Researcher: A tyrosine on one strand of our target, a universal stress protein UspA-like protein from Halobacteria, meets all three binding loops of the starting nanobody.

The target sequence is: MHYLVAVDGSEPSDGALDHALMLSAALDASLTVAYAVEPNAVEPNADGDDSLYTEDPDDAEARGERIVADATGRAAENGVDAEAVLLYGDAVETITAYAAENGVDGIVVGHRGLSDRVEGMVGSVAKRLVANAAVPVTVVR

The starting binder is: QLQLVESGGGLVQAGGSMRLSCAASRNVKIAKVGWHRQAPGKQRELVAKIFFGKTTYADSVKGRFTISRDNTKNTVYLQMNSLKVEDTAVYYCAAPLYTYTFKYWGQGTQVTVSS

Modelled complex:
């Protein structure tokens, strides 16, 4: 069994990680911690391929490195030796592709991420993963 | 199953220009692509990188080389102008799959600059 947990440093993503750690320990499953690197951009009202990034992509990558390092550190504190990966691009596209290519049996995700501003609602990444993933998706509230 | 294929290399006179192409086998945006080169007896070095919208160049090629991409063709280009004999090398395109390291490499294309 191989689980993937999508993290982004938010409270819901921390809860998703805790759940994934419990599953991995209980099932003796391998765990991958994944973060999708996408630099912050000006509001994408124009539907062009050329997003106007407000953030240096190297800073976005460094933020992702810190997030997955923190997550794997928490996994190690709980006796889980997790792998960490950085994916480049849209979270749903990259996570679903990674899961298909690497034998992932289930995806764990928080119900919303850092960019989702409405409390209590399921964020767009979680909704899109449920709609698009070829494996079970666990949305952790 | 990402595969990268370089093309456009060959023989060129010093002072000339050449454009290399790196085509991806999948019809997806590749957020991070680097051109590297390896001259005989030397270590492989990064020449140019495009990462989302940011371009980065080695000091030895700044002002002479330009990296660009055409997302509609899923292709990254390296335009090389004012070529010098020292630019003679095998040129590789590479992209990461996971983490920040370049993992997927093309087979390489030879660029030879004659005086």
């Amino acid at each position: 069994m191989h689980y993937l947990v999508a993290v982004d440093g938010s409270e819901p993503s921390d809860g998703a990680l805790d759940h994934a750690l419990m599953l991995s320990a209980a099932l003796d499953a391998s765990l991958t911690v994944a973060y999708a690197v996408e630099p912050n951009a000006v509001e994408p009202n124009a539907d062009g391929d050329d997003s106007l990034y407000t953030e240096d992509p190297d800073d976005a990558e460094a933020r992702g490195e810190r997030i997955v390092a923190d997550a794997t550190g928490r996994a190690a504190e709980n006796g889980v030796d997790a792998e960490a990966v950085l994916l480049y691009g849209d979270a749903v596209e990259t996570i679903t592709a990674y899961a298909a290519e690497n034998g992932v049996d289930g995806i764990v995700v928080g119900h919303r991420g850092l960019s989702d501003r409405v409390e209590g609602m399921v964020g767009s990444v979680a909704k899109r993963l449920v709609a698009n993933a070829a494996v079970p998706v666990t949305v952790v509230r | 199953q990402l595969q990268l294929v370089e093309s456009g290399g060959g023989l060129v006179q010093a002072g000339g220009s050449m454009r290399l192409s790196c085509a991806a086998s999948r019809n997806v945006k590749i957020a991070k692509v680097g051109w590297h080169r390896q001259a005989p007896g030397k270590q492989r070095e990064l020449v140019a990188k495009i990462f989302f919208g940011k371009t980065t160049y080695a000091d030895s090629v700044k002002g002479r080389f330009t990296i660009s991409r055409d997302n509609t063709k899923n292709t990254v280009y390296l335009q090389m102008n004012s070529l010098k004999v020292e630019d003679t090398a095998v040129y590789y395109c590479a992209a990461p799959l996971y983490t920040y390291t370049f993992k997927y490499w093309g087979q390489g294309t030879q660029v030879t600059v004659s005086s």

How should I read the comparisons?

Modeller: Every structure is predicted, and every binding outcome is inferred from those structures, with nothing measured. Each mutant is compared with the parent sequence, the best design so far. Numbering runs sequentially along each chain, without an antibody scheme.

Researcher: Binder Phe52 in CDR2 rests against target Val37, Pro39, Tyr53, Pro57 and Gly89. Is Phe52 to Arg an upgrade or a downgrade?

Modeller: A large predicted downgrade, so Phe52 stays. The mutant cannot be placed reliably on the target. A flexible, charged side chain probably suits this largely nonpolar patch poorly.

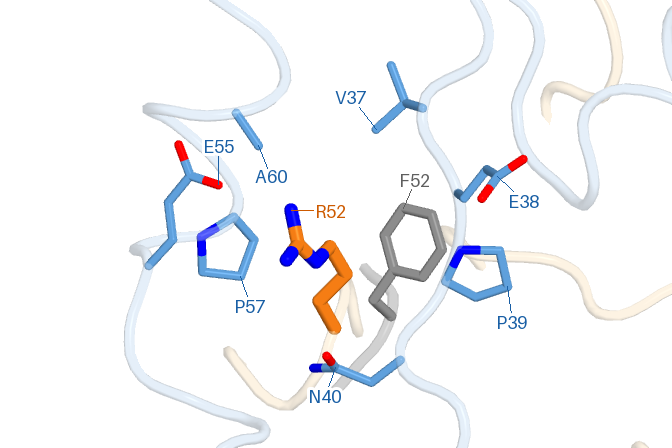
Phe52 to Arg, with the old side chain gray, the new one orange, and target residues including Val37, Pro39 and Pro57 blue. Dashes in these pictures mark polar contacts in a single prediction; the text counts only contacts that most of the models share.

Researcher: In CDR3, binder Thr99 makes a backbone hydrogen bond to target Tyr88, that central tyrosine. Is Thr99 to Tyr predicted to strengthen or weaken binding?

Modeller: Neither; predicted binding stays about the same, and Thr99 remains. The new ring meets target Ala84, and binder Lys32 gains contact with Tyr88, perhaps offsetting the lost hydrogen bond.

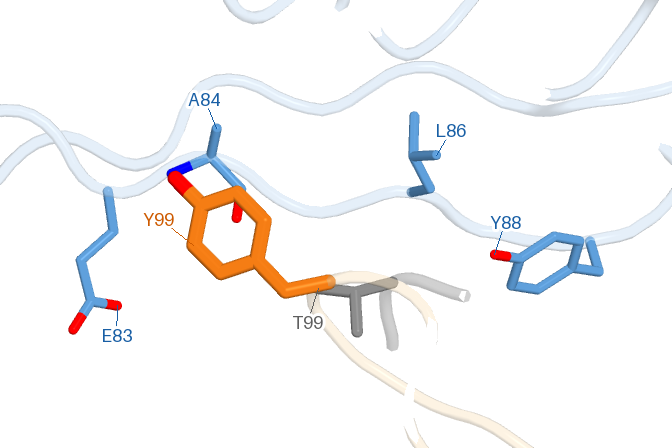
Thr99 to Tyr, beside target Ala84, Leu86 and Tyr88.

Researcher: Binder Leu97 in CDR3 only grazes target Leu86 and Leu87. Does Leu97 to Val weaken or strengthen the association?

Modeller: It does neither in the prediction, so the substitution is dropped. Valine makes no lasting contact, and there was probably little to lose.

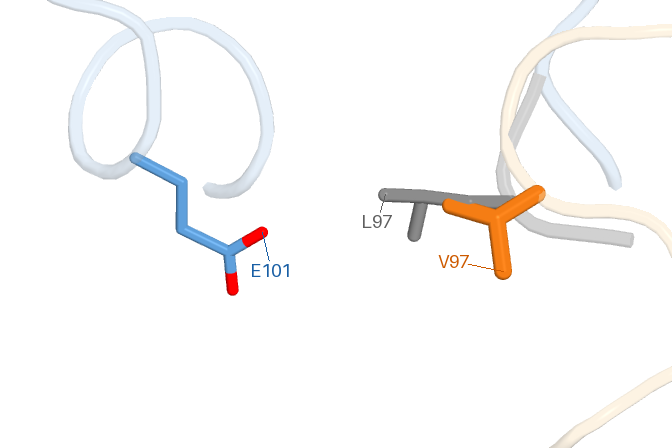
Leu97 to Val, shown with target Glu101.

Researcher: Binder Tyr98 in CDR3 lies against Leu87 and Tyr98 of the target. Does Tyr98 to Trp impair binding?

Modeller: No; predicted binding is left intact, and the parent sequence stands. Tryptophan keeps those partners and reaches target Glu101, though the extra contact apparently adds little.

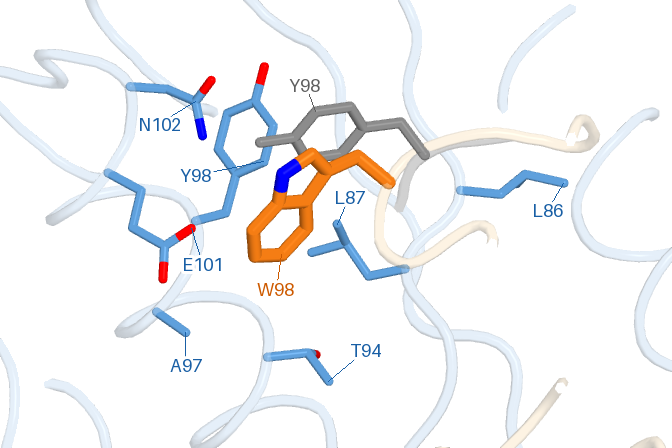
Binder Tyr98 to Trp, near target Leu87, Tyr98 and Glu101.

Researcher: Binder Tyr98 to Val puts a small, branched side chain at that same spot. Does it compromise binding relative to the parent sequence?

Modeller: No, it is predicted to match it, and is not kept. Valine touches target Val85 instead, while binder Leu97 picks up target Tyr98, which may compensate for the missing ring.

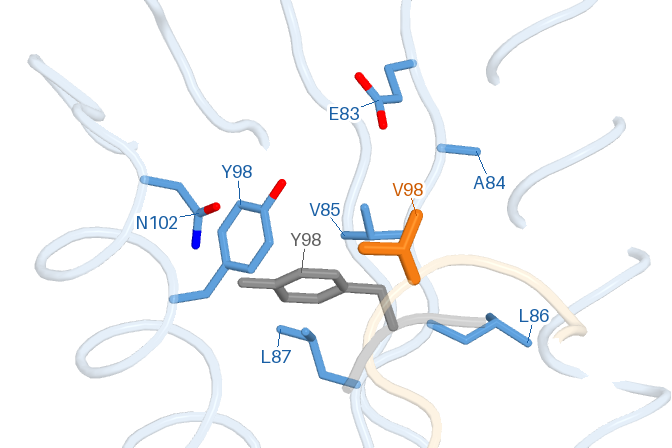
Binder Tyr98 to Val, near target Val85, Leu87 and Tyr98.

Researcher: Binder Phe51 in CDR2 contacts target Pro57, Glu61 and Tyr88. Is binding lower or higher after Phe51 to Gly?

Modeller: Predicted binding is far lower, so Phe51 stays. No dependable bound arrangement emerges. Glycine removes the ring spanning the target's helix and strand, and may also loosen the loop.

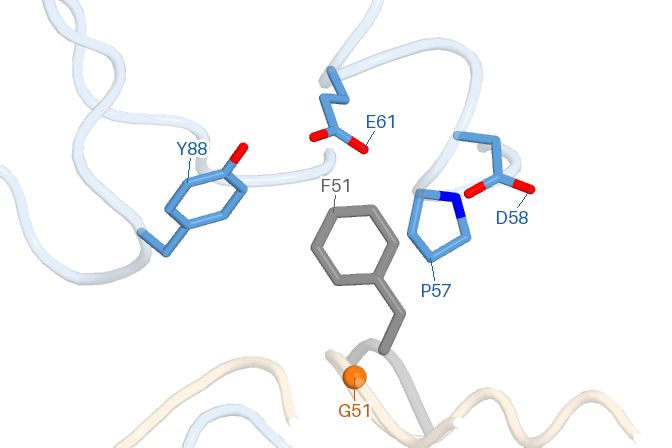
Phe51 to Gly, with target Pro57, Asp58, Glu61 and Tyr88.

Researcher: Binder Ile30 in CDR1 has no consistent partner on the target. Is Ile30 to Asn an upgrade or a downgrade?

Modeller: A predicted upgrade, and this mutant becomes the parent sequence. Asn30 sits against target Tyr88 and hydrogen-bonds to its backbone. The amide probably anchors the loop in a way that isoleucine's hydrocarbon cannot.

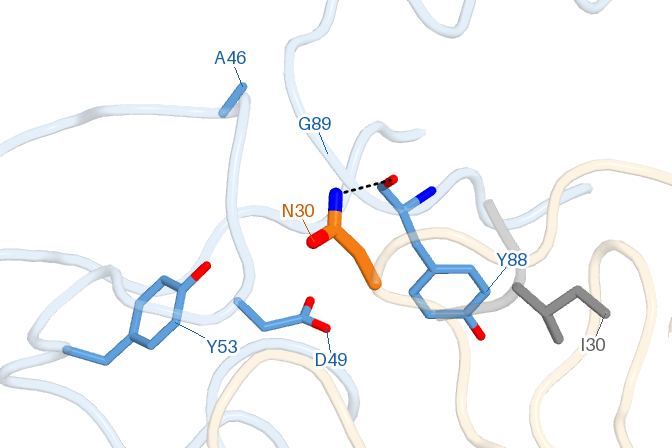
Ile30 to Asn, with the old binder laid onto the new pose, near target Tyr53, Tyr88 and Gly89.

Researcher: Binder Tyr98 now touches target Val85, Leu87 and Tyr98, pairs backbone to backbone with Leu86, and hydrogen-bonds to Asn102. Is Tyr98 to Glu predicted to strengthen or weaken binding?

Modeller: It is predicted to weaken it, so tyrosine stays. Glutamate retains only target Val85 and Tyr98, and binder Tyr100 loses target Glu61. The lost hydrogen bonds and a charge beside nonpolar residues are plausible causes.

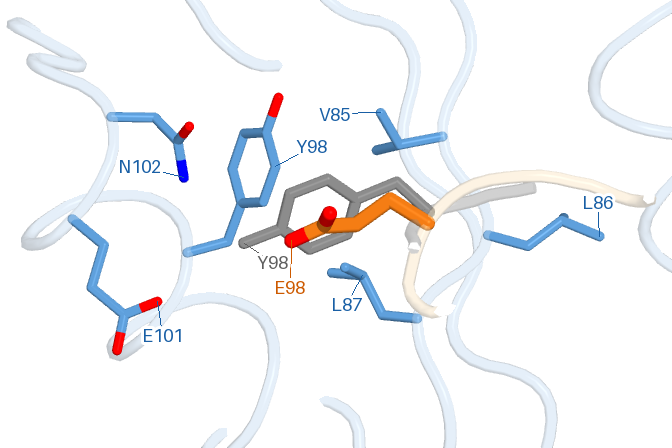
Binder Tyr98 to Glu, with target Val85, Leu87, Tyr98 and Asn102.

Researcher: Binder Phe51 currently nestles among target Pro57, Asp58, Glu61 and Tyr88. Does Phe51 to Val weaken or strengthen the association?

Modeller: It weakens the modelled association and is set aside. Valine reaches only Tyr88, and the binder's hydrogen bonds from Tyr98 to target Asn102 and from Thr99 to target Tyr88 disappear. New contacts from binder Ala31, Lys32 and Lys54 do not make up the difference. As with glycine, the replacement seems too small to span this site.

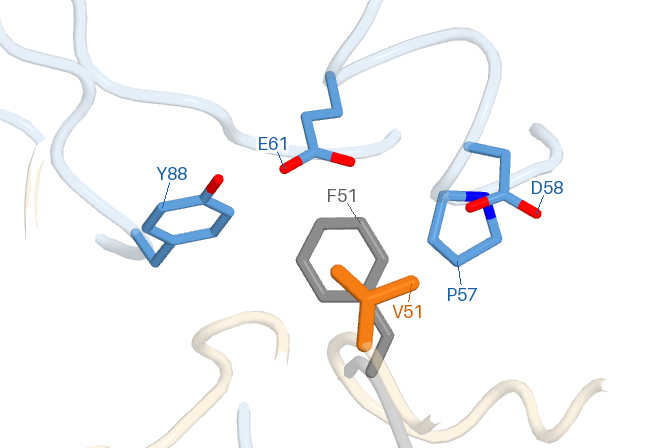
Phe51 to Val, with target Pro57, Asp58, Glu61 and Tyr88.

Researcher: Binder Phe52 now touches target Tyr88 as well as its original partners. Does Phe52 to Glu impair binding?

Modeller: Yes, predicted binding is severely impaired, and Phe52 is retained. The complex is too uncertain to read contacts from, but burying a carboxylate in a nonpolar patch with acidic surroundings is probably costly.

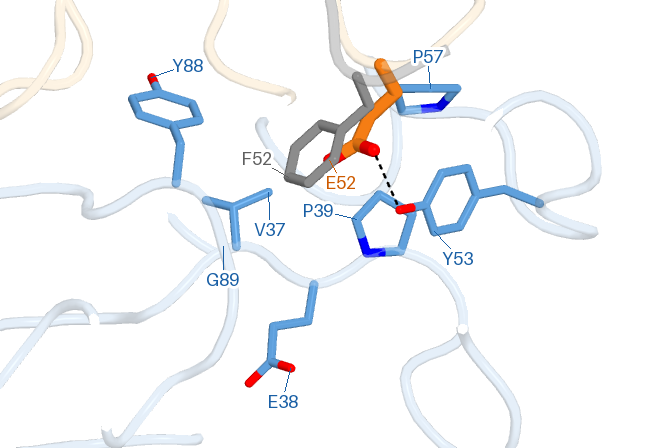
Phe52 to Glu, among target Val37, Pro39, Tyr53, Pro57 and Tyr88.

Researcher: Binder Lys29 in CDR1 now leans on target Asp47 and forms a salt bridge with it. Does Lys29 to Asp compromise binding relative to the parent sequence?

Modeller: No, it is a predicted improvement, and Asp29 is carried forward with Asn30. Aspartate merely brushes target Tyr88, while binder Ala31 gains contact with that residue. The loop may settle better without the tether to Asp47, but the contacts do not clearly explain the gain.

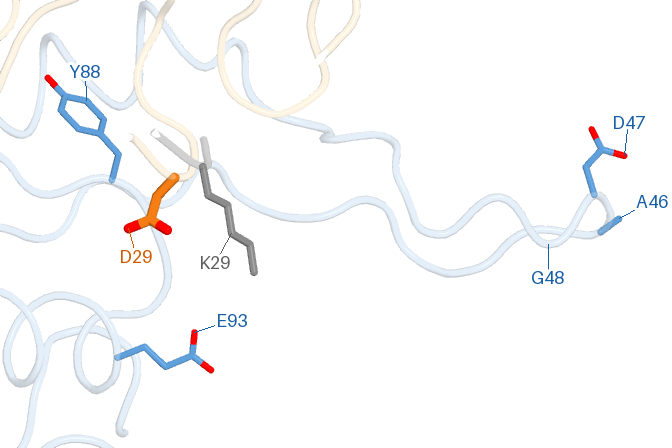
Lys29 to Asp, shown with target Asp47 and Tyr88.

Researcher: In this parent sequence, binder Phe52 covers target Val37, Glu38, Pro39, Pro57, Tyr88 and Gly89. Is binding lower or higher after Phe52 to Val?

Modeller: Far lower in the prediction, so the parent sequence stands. Valine holds only the prolines. Binder Asn30 and Tyr98 lose their hydrogen bonds to target Tyr88 and Asn102, respectively, although binder Asn30 and Pro96 gain some packing. Being nonpolar is apparently insufficient without the ring's reach.

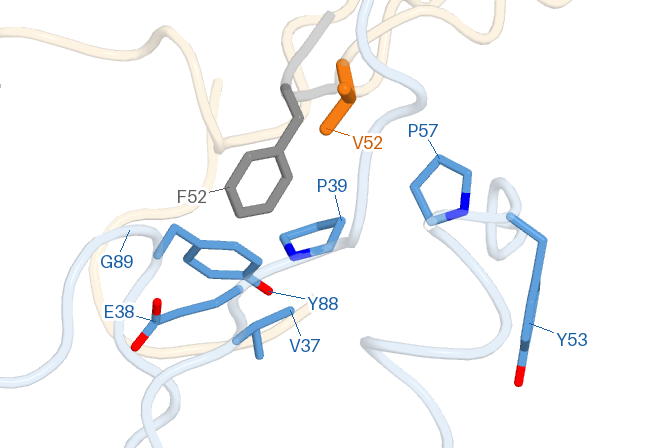
Phe52 to Val, among target Val37, Pro39, Pro57 and Tyr88.

Researcher: Binder Tyr100 in CDR3 lies along Glu61 and Glu65 on a target helix. Is Tyr100 to Ser an upgrade or a downgrade?

Modeller: A predicted upgrade, so Ser100 joins the parent sequence. Serine keeps those contacts and adds a hydrogen bond to Glu65, although binder Phe52 loses target Glu38. The shorter side chain probably places its hydroxyl better for the carboxylate.

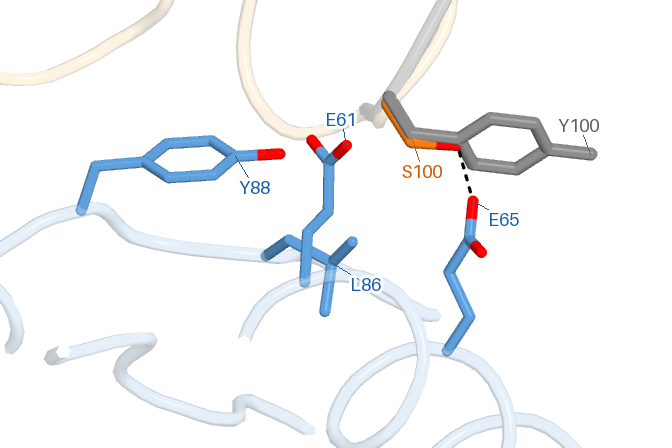
Tyr100 to Ser, beside target Glu61 and Glu65.

Researcher: Binder Tyr98 still contacts target Val85, Leu87 and Tyr98, with hydrogen bonds to Leu86 and Asn102. Is Tyr98 to Met predicted to strengthen or weaken binding?

Modeller: It is predicted to weaken it greatly, and is not adopted. Methionine keeps target Val85, Tyr98 and the Leu86 backbone bond, but loses Leu87 and Asn102. Valine was tolerated in a parent sequence lacking the Asn102 bond, so this position may have become more demanding since Asn30 arrived.

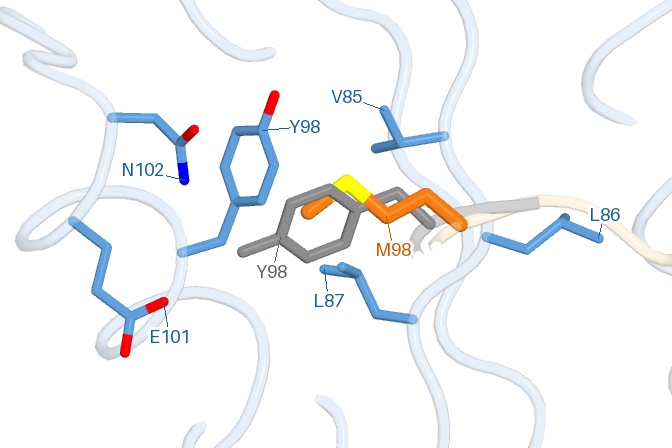
Binder Tyr98 to Met, with target Val85, Leu86, Leu87, Tyr98 and Asn102.

Researcher: Binder Phe52 now sits against target Val37, Pro39, Tyr53, Pro57, Tyr88 and Gly89. Does Phe52 to Lys weaken or strengthen the association?

Modeller: It weakens the predicted association, so Phe52 stays. Lysine keeps Pro39, Tyr53 and Pro57 and hydrogen-bonds to Tyr53. Binder Asn30 and Lys32 gain packing, but Asn30 loses its bond to the target Tyr88 backbone. Lysine's long chain and new bond may partly replace the ring, which could explain a milder loss than with arginine, glutamate or valine.

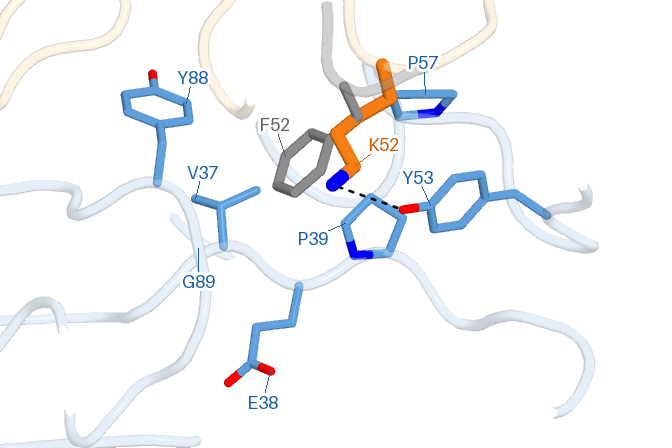
Phe52 to Lys, among target Pro39, Tyr53, Pro57 and Tyr88.

Researcher: Which design comes out best overall?

Modeller: The one combining Lys29 to Asp, Ile30 to Asn and Tyr100 to Ser, which is predicted to bind far better than the start, with a confidently modelled interface.

Its sequence is: QLQLVESGGGLVQAGGSMRLSCAASRNVDNAKVGWHRQAPGKQRELVAKIFFGKTTYADSVKGRFTISRDNTKNTVYLQMNSLKVEDTAVYYCAAPLYTSTFKYWGQGTQVTVSS

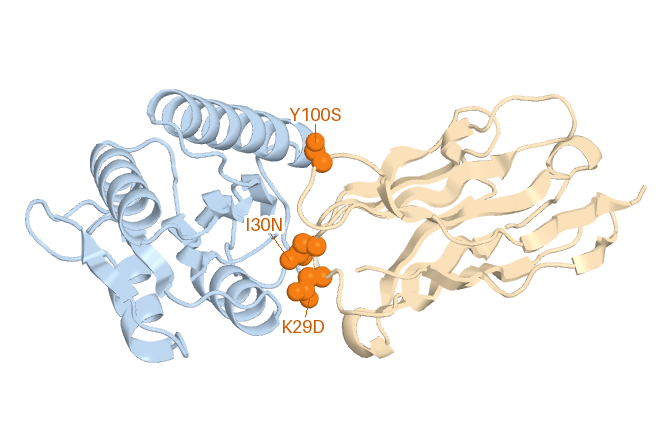
The whole final complex, with the target pale blue, the binder pale orange, and the side chains that differ from the start as orange spheres.

Researcher: What does this target want from a binder?

Modeller: The predictions favor aromatic rings at binder positions 51 and 52, covering the surface around target Pro39, Pro57 and Tyr88. In the final setting they also favor tyrosine at 98, lying along the target strand and bonding to Asn102. Compact polar side chains suit the flanks: asparagine at 30 for the target Tyr88 backbone, and serine at 100 for target Glu65.

Binder Arg26, Lys32, Lys49 and Lys54 form salt bridges with the acidic surface, though no mutant tests their worth. Positive charge is not favored everywhere, since aspartate outranks lysine at 29. The predictions argue against shrinking 51 or 52, putting either charge at 52, or replacing binder Tyr98 with glutamate or methionine once its hydrogen bonds are in place.